Researcher: The target is peroxynitrite isomerase from Actinomycetes.

Target sequence: MSEADSPDSVTNPTPDTTDLRTGEPLNDRLLAVLPLVGRWRGAGHGVVPSTGVEFQYGQEVTFAHDGRPFLVYQSRSWLQDINNEVIRQAQRETGFWRCGPGEDDIEALITTIVGVSLLHTGRAGDLHWELESVSSQSTPTAERVGGERRFYALRGEDLFYATELAPIDPATGLPGEFSPHLNASLQRI

Starting binder: MSKEEEIVEIAKEKLKEYLEEVEEEGEFSEEVVEQMLPVMIFILKLLEFIFKGDLELVKLYHKLYGKLFFRRNRKKILKKYKKIRKKQ

Folding the sequences together gives this model.
Amino acid sequence: MSEADSPDSVTNPTPDTTDLRTGEPLNDRLLAVLPLVGRWRGAGHGVVPSTGVEFQYGQEVTFAHDGRPFLVYQSRSWLQDINNEVIRQAQRETGFWRCGPGEDDIEALITTIVGVSLLHTGRAGDLHWELESVSSQSTPTAERVGGERRFYALRGEDLFYATELAPIDPATGLPGEFSPHLNASLQRI
Amino acid sequence: MSKEEEIVEIAKEKLKEYLEEVEEEGEFSEEVVEQMLPVMIFILKLLEFIFKGDLELVKLYHKLYGKLFFRRNRKKILKKYKKIRKKQ
């Protein structure tokens, strides 16, 4: 009995899916974020807040589910030049989007590879979703973040988003002013 | 304030004006829609060409876009979803 049992001898968990047509039905609590479900790929533009240096990136985003009342959010990006050729890998983040307490209220927990975790709350509207951070936590080696705002919208079949970041003001230890950070246009794939 | 910043602020004020009108009227008349479409096309080009990253302008544009072209109706969304599932 030293060898592992066959995978076929255990209960298989429901896999994540981005396909709304088949498989596990989307949980009824997620109706407000239903249009986001899918895989998305495109390009964006960013500004490094501390330096003002601008950059371009490609990105893939997924909103998946397994029938339970949350979305599995994943994003990865890569820096690219003006010809859309990859320079190097850039960011990753992952987390969960939830809905509640009202039917158009959103909660999102997002953790990034730069050592920051953010709790957002927000609202769903007509083809748009707004988020603002209510708290952030940074590991001891990560830069502190004062806050983040995110706006997502569908225009035609494309997913657009834009974000702002606020630093921590070193003189006061309090959040500073929000400034533009990222924007992107993504196509469903 | 730069010229570009002035144009952006004028665009924001125009979008706010239209949003206030729909809040008061409940829906857009056909005449108002015809008036708004050229303004919306102009602002979309402004967003794509000159003023990326201004979150307030982006939000105002897409909020108005939603009211013009898609009104979220929970029953309609659920019906469309169930229809997609039935095709399989």

Modeller: All structures and binding effects discussed here are computed predictions, not laboratory measurements.

Researcher: Round one is L55K+R85S. The binder's L55 rests against target A162 and E164, while its R85 hydrogen-bonds to the target backbone at L20, T22 and G23. What happens?

Modeller: Predicted binding is much weaker, and the binder cannot be placed reliably. Losing either the nonpolar contact or the hydrogen bonds could be responsible. The starting design remains our template.

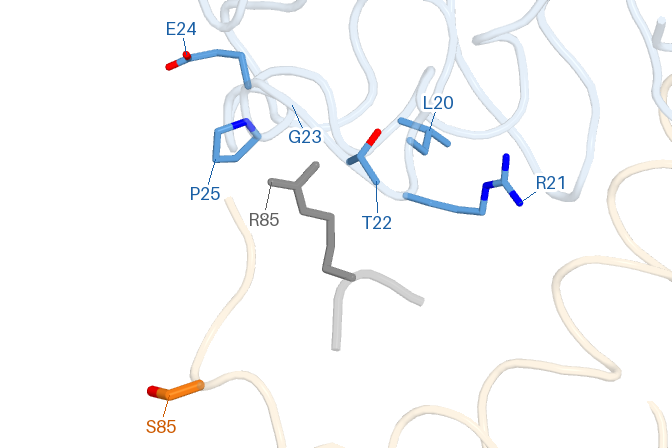
R85S, overlaid on the earlier pose near target L20 to P25, with the old side chain gray, the new one orange and target residues blue. The close-ups each come from a single predicted structure, whose polar contacts are dashed; the discussion ignores those that don't recur across predictions.

Researcher: What about L78S+Y81L? L78 grazes target L31, and Y81 lies against target L20 and L34, hydrogen-bonding to the L26 backbone.

Modeller: It scores far below the template. L81 keeps the nonpolar contacts but has no hydroxyl for the hydrogen bond, and S78 only brushes the target. Either change may contribute.

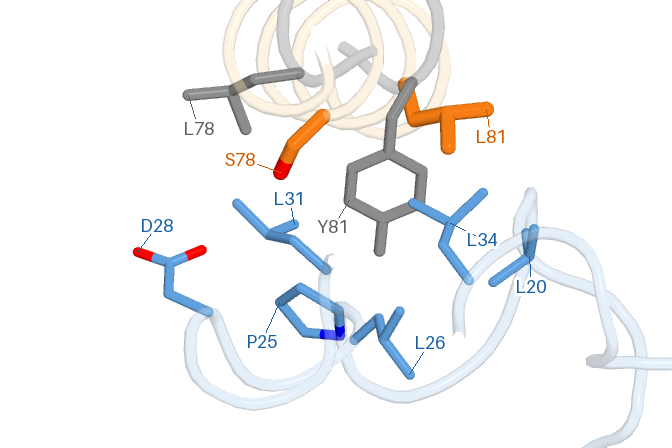
L78S+Y81L beside target L20, L26, L31 and L34.

Researcher: And L44Q+Y61F+R71M? L44 leans on target R155, while Y61 and R71 just skim target R155 and D126, respectively.

Modeller: The predicted effect is strongly negative, with no dependable binding arrangement. Polar glutamine may be a poor substitute for leucine against the arginine's hydrocarbon stem, but the mutations cannot be separated.

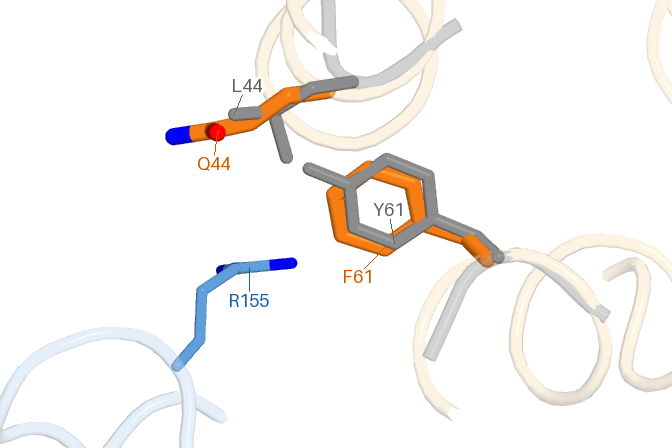
L44Q+Y61F near target R155.

Researcher: F70R changes a binder loop residue that sits against target L127. How does it fare?

Modeller: It is computed to be highly unfavorable. R70 finds no lasting contact, and binder H62 loses its hydrogen bond to target R155. A charged side chain probably cannot replace the ring against that leucine.

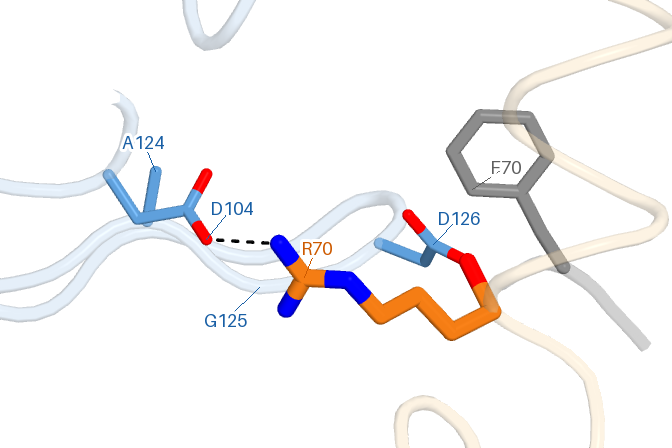
F70R near target G125 and D126, with the old binder overlaid on the new pose.

Researcher: Next is V58I+K63Y+R72N. V58 touches target F151 and F160, and K63 meets target H128 and forms a salt bridge with E130. R72 pairs with target D104 and hydrogen-bonds through its backbone to D126.

Modeller: Predicted binding is stronger, so this becomes the template. Y63 spreads over target H128, E130 and F151 and hydrogen-bonds to E130, while I58 retains only F151. N72 lets go, but neighboring N73 now bonds to the target's G125 backbone. The tyrosine's broader coverage may help, though no mutation is isolated.

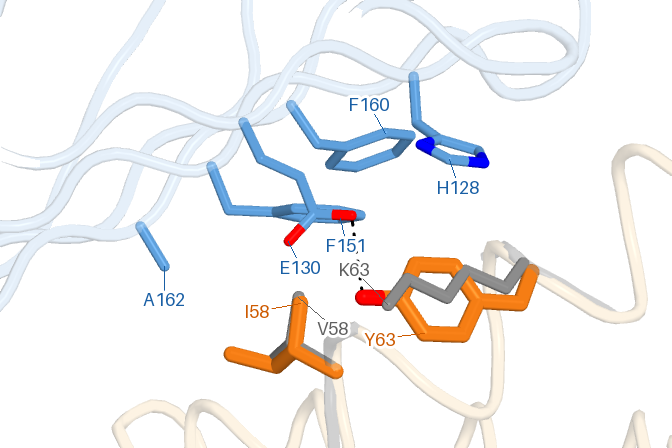
V58I+K63Y against target H128, E130, F151 and F160.

Researcher: What does L55W do? In this template, that helix 3 leucine contacts target R149, A162 and E164.

Modeller: The predicted effect is positive, and the mutation is carried forward. Tryptophan keeps those partners and adds target R150, F151 and T163. Its broad ring probably covers this strand surface more fully than leucine can.

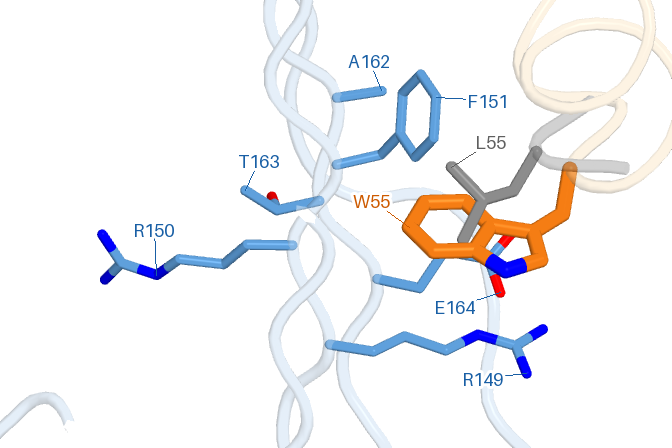
L55W against target R149 to F151 and A162 to E164.

Researcher: Consider K52Y+K59V+Y63K. K52 touches target H45, K59 touches target F151, and they form salt bridges with target E54 and E130, respectively. Y63 covers target H128, E130 and F151.

Modeller: It scores about level, so the template stays. Y52 hydrogen-bonds to target H45, V59 keeps F151, and K63 takes over the salt bridge to E130. Gains and losses may cancel.

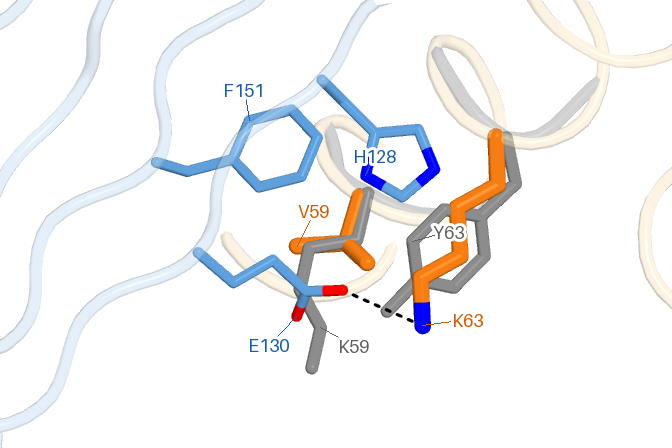
K59V+Y63K beside target H128, E130 and F151.

Researcher: How about Y65S+R85V? Y65 nestles against target L127 and R155 and hydrogen-bonds to the G156 backbone. R85 still grips the target's L20 to G23 loop.

Modeller: Predicted binding is far weaker, and the binder shifts. S65 has no stable partner, and V85 reaches only target L20. Both replacements seem too short to preserve the original hydrogen bonds.

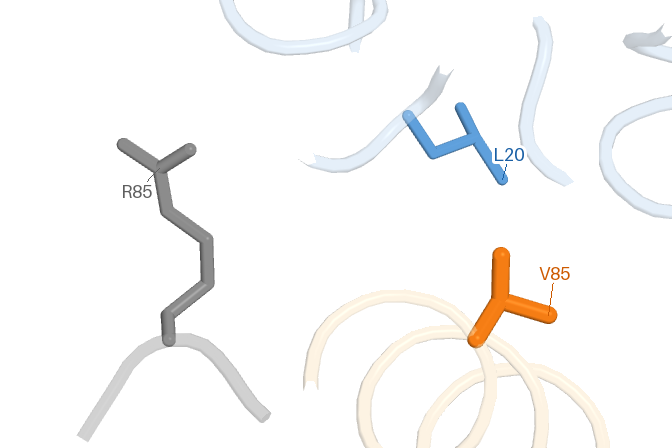
R85V near target L20, with the old binder overlaid on the new pose.

Researcher: Then W55T+I84W. W55 spans the target strands around F151 and A162, and I84 in helix 4 touches target R21.

Modeller: The pair is computed to be very unfavorable, and the binder's position becomes uncertain. Threonine probably leaves much of the strand surface uncovered, although added bulk at 84 could also interfere.

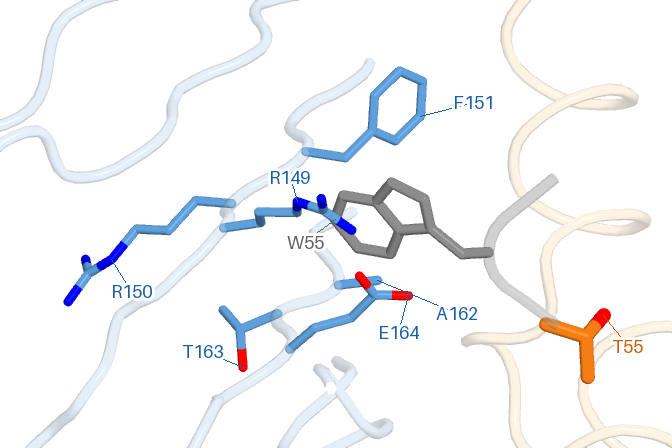
W55T by target R149, F151, A162 and E164.

Researcher: What about K52Y+I58V? K52 contacts target H45 and E54, and I58 here lies against target F151 and F160.

Modeller: This scores above the template and replaces it. V58 keeps both phenylalanine contacts. Y52 now hydrogen-bonds to target R155 and rests on F160 and N183, while binder F51 gains target H45 and a backbone hydrogen bond to N183. The loop seems better seated, but K52Y also appeared in the level round, so its value may depend on the accompanying mutations.

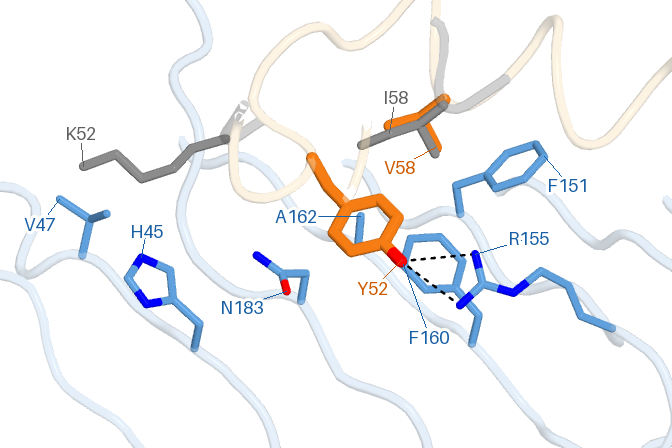
K52Y+I58V among target H45, F151, R155, F160 and N183.

Researcher: Now R85W alone. Besides its backbone hydrogen bonds, the arginine lies along target R21, T22 and P25.

Modeller: The predicted effect is sharply negative. W85 touches target L20 and R21 but loses the hydrogen bonds, and the binder moves, separating its Y52 from target R155. With serine and valine also appearing in poor variants, this loop likely needs arginine's reach and multiple donors.

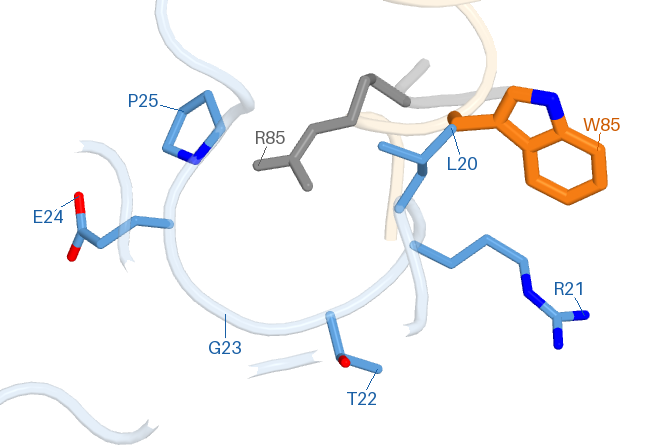
R85W beside the target loop from L20 to P25.

Researcher: And N73H+Q88H? N73 bonds to the target's G125 backbone and touches D126, while terminal Q88 meets target T22.

Modeller: That falls far below the template in the prediction. H88 keeps T22 and adds target R21, but H73 makes no consistent contact. Losing asparagine's compact hydrogen-bonding amide is the likelier cause, though unproven.

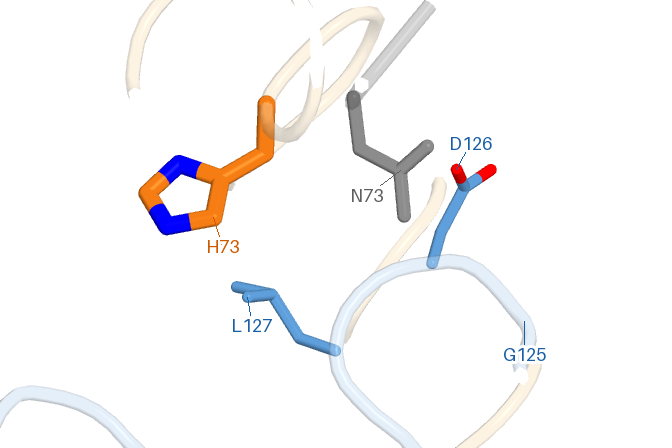
N73H near target G125, D126 and L127.

Researcher: Y65D replaces the tyrosine that contacts target L127, R155 and G156. What is the result?

Modeller: Predicted binding is much weaker. D65 forms a salt bridge with target R155 but gives up L127 and G156, and binder L44 and F51 lose contacts too. Charge pairing apparently cannot replace the ring and hydroxyl, consistent with the serine variant.

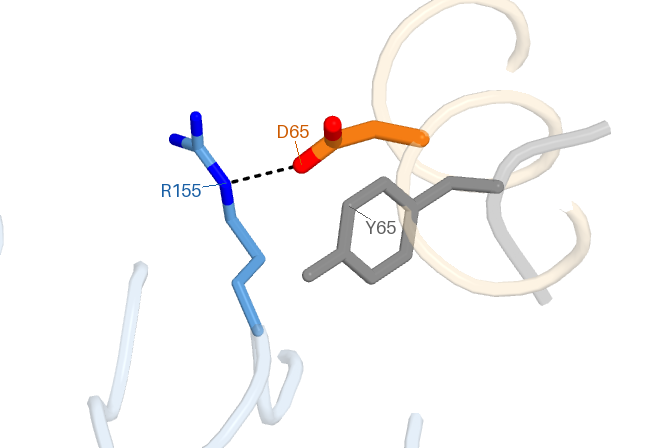
Y65D near target R155, with the old binder overlaid on the new pose.

Researcher: What of Y52G+W55L+Y81L? Y52 engages target R155, F160 and N183, W55 covers the target's F151 and A162 strands, and Y81 holds target L20, L26 and L34.

Modeller: The combination is computed to be strongly unfavorable. G52 disengages, L55 keeps only target E164, and L81 only target L20. Reduced coverage is the probable cause, and only position 55 has separate evidence favoring its ring.

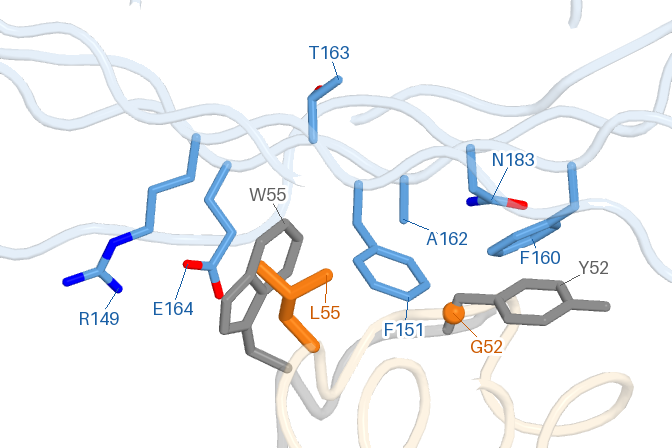
Y52G+W55L near target F151, F160, E164 and N183.

Researcher: How does L44I fare? That helix 2 leucine rests on target R155.

Modeller: It scores below the template. I44 still touches R155, yet binder Y63 loses target E130 and F151. Branching nearer the backbone may nudge the helices, but the local contacts don't explain the decline.

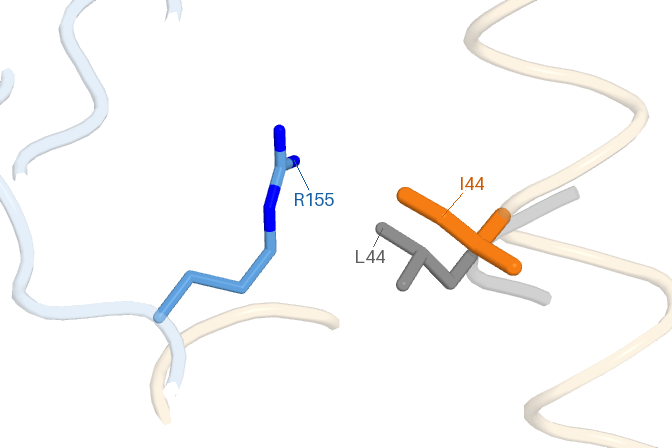
L44I beside target R155.

Researcher: And F70L, where the phenylalanine meets target L127?

Modeller: The predicted effect is strongly negative. L70 keeps L127, but binder F51 loses its bond to target N183, and Y52 leaves target R155 and F160. Taken with F70R, this suggests the ring helps position the whole binder, and hydrophobicity alone is insufficient.

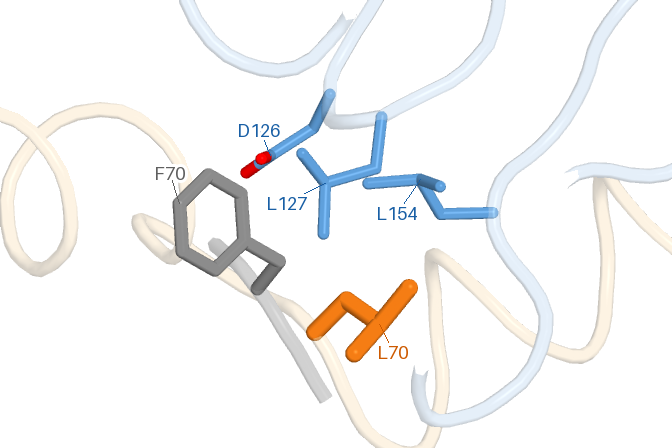
F70L near target D126, L127 and L154.

Researcher: Which design is best overall?

Modeller: The round ten template, which scores far above the start and has a confidently predicted interface. It carries K52Y+L55W+K63Y+R72N, with position 58 back to valine.

Its sequence: MSKEEEIVEIAKEKLKEYLEEVEEEGEFSEEVVEQMLPVMIFILKLLEFIFYGDWELVKLYHYLYGKLFFRNNRKKILKKYKKIRKKQ

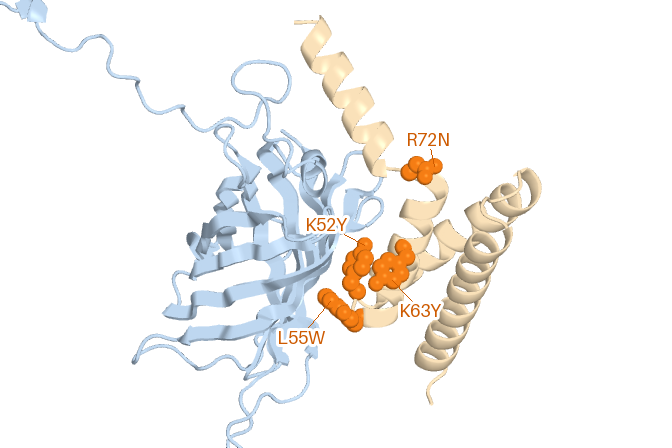
The final complex, with the target pale blue, the binder pale orange and side chains that differ from the start as orange spheres.

Researcher: What does this target want from a binder?

Modeller: The predictions favor broad rings over the target's strands, most clearly binder W55 around target F151 and A162. Binder V58 and H62 share that surface, and Y52 and Y63 flank it, though neither tyrosine's benefit is isolated. Around target L127 and R155, they favor aromatic Y65 and F70, with leucine at 44.

Along binder helix 4, they favor side chains that hydrogen-bond to the target's backbone: R85 above all, and probably N73 and Y81. Avoid shrinking the aromatic anchors, putting charge at 65 or 70, or trading R85's hydrogen bonds for bulk. Even similar nonpolar replacements at 44 and 70 weaken predicted binding.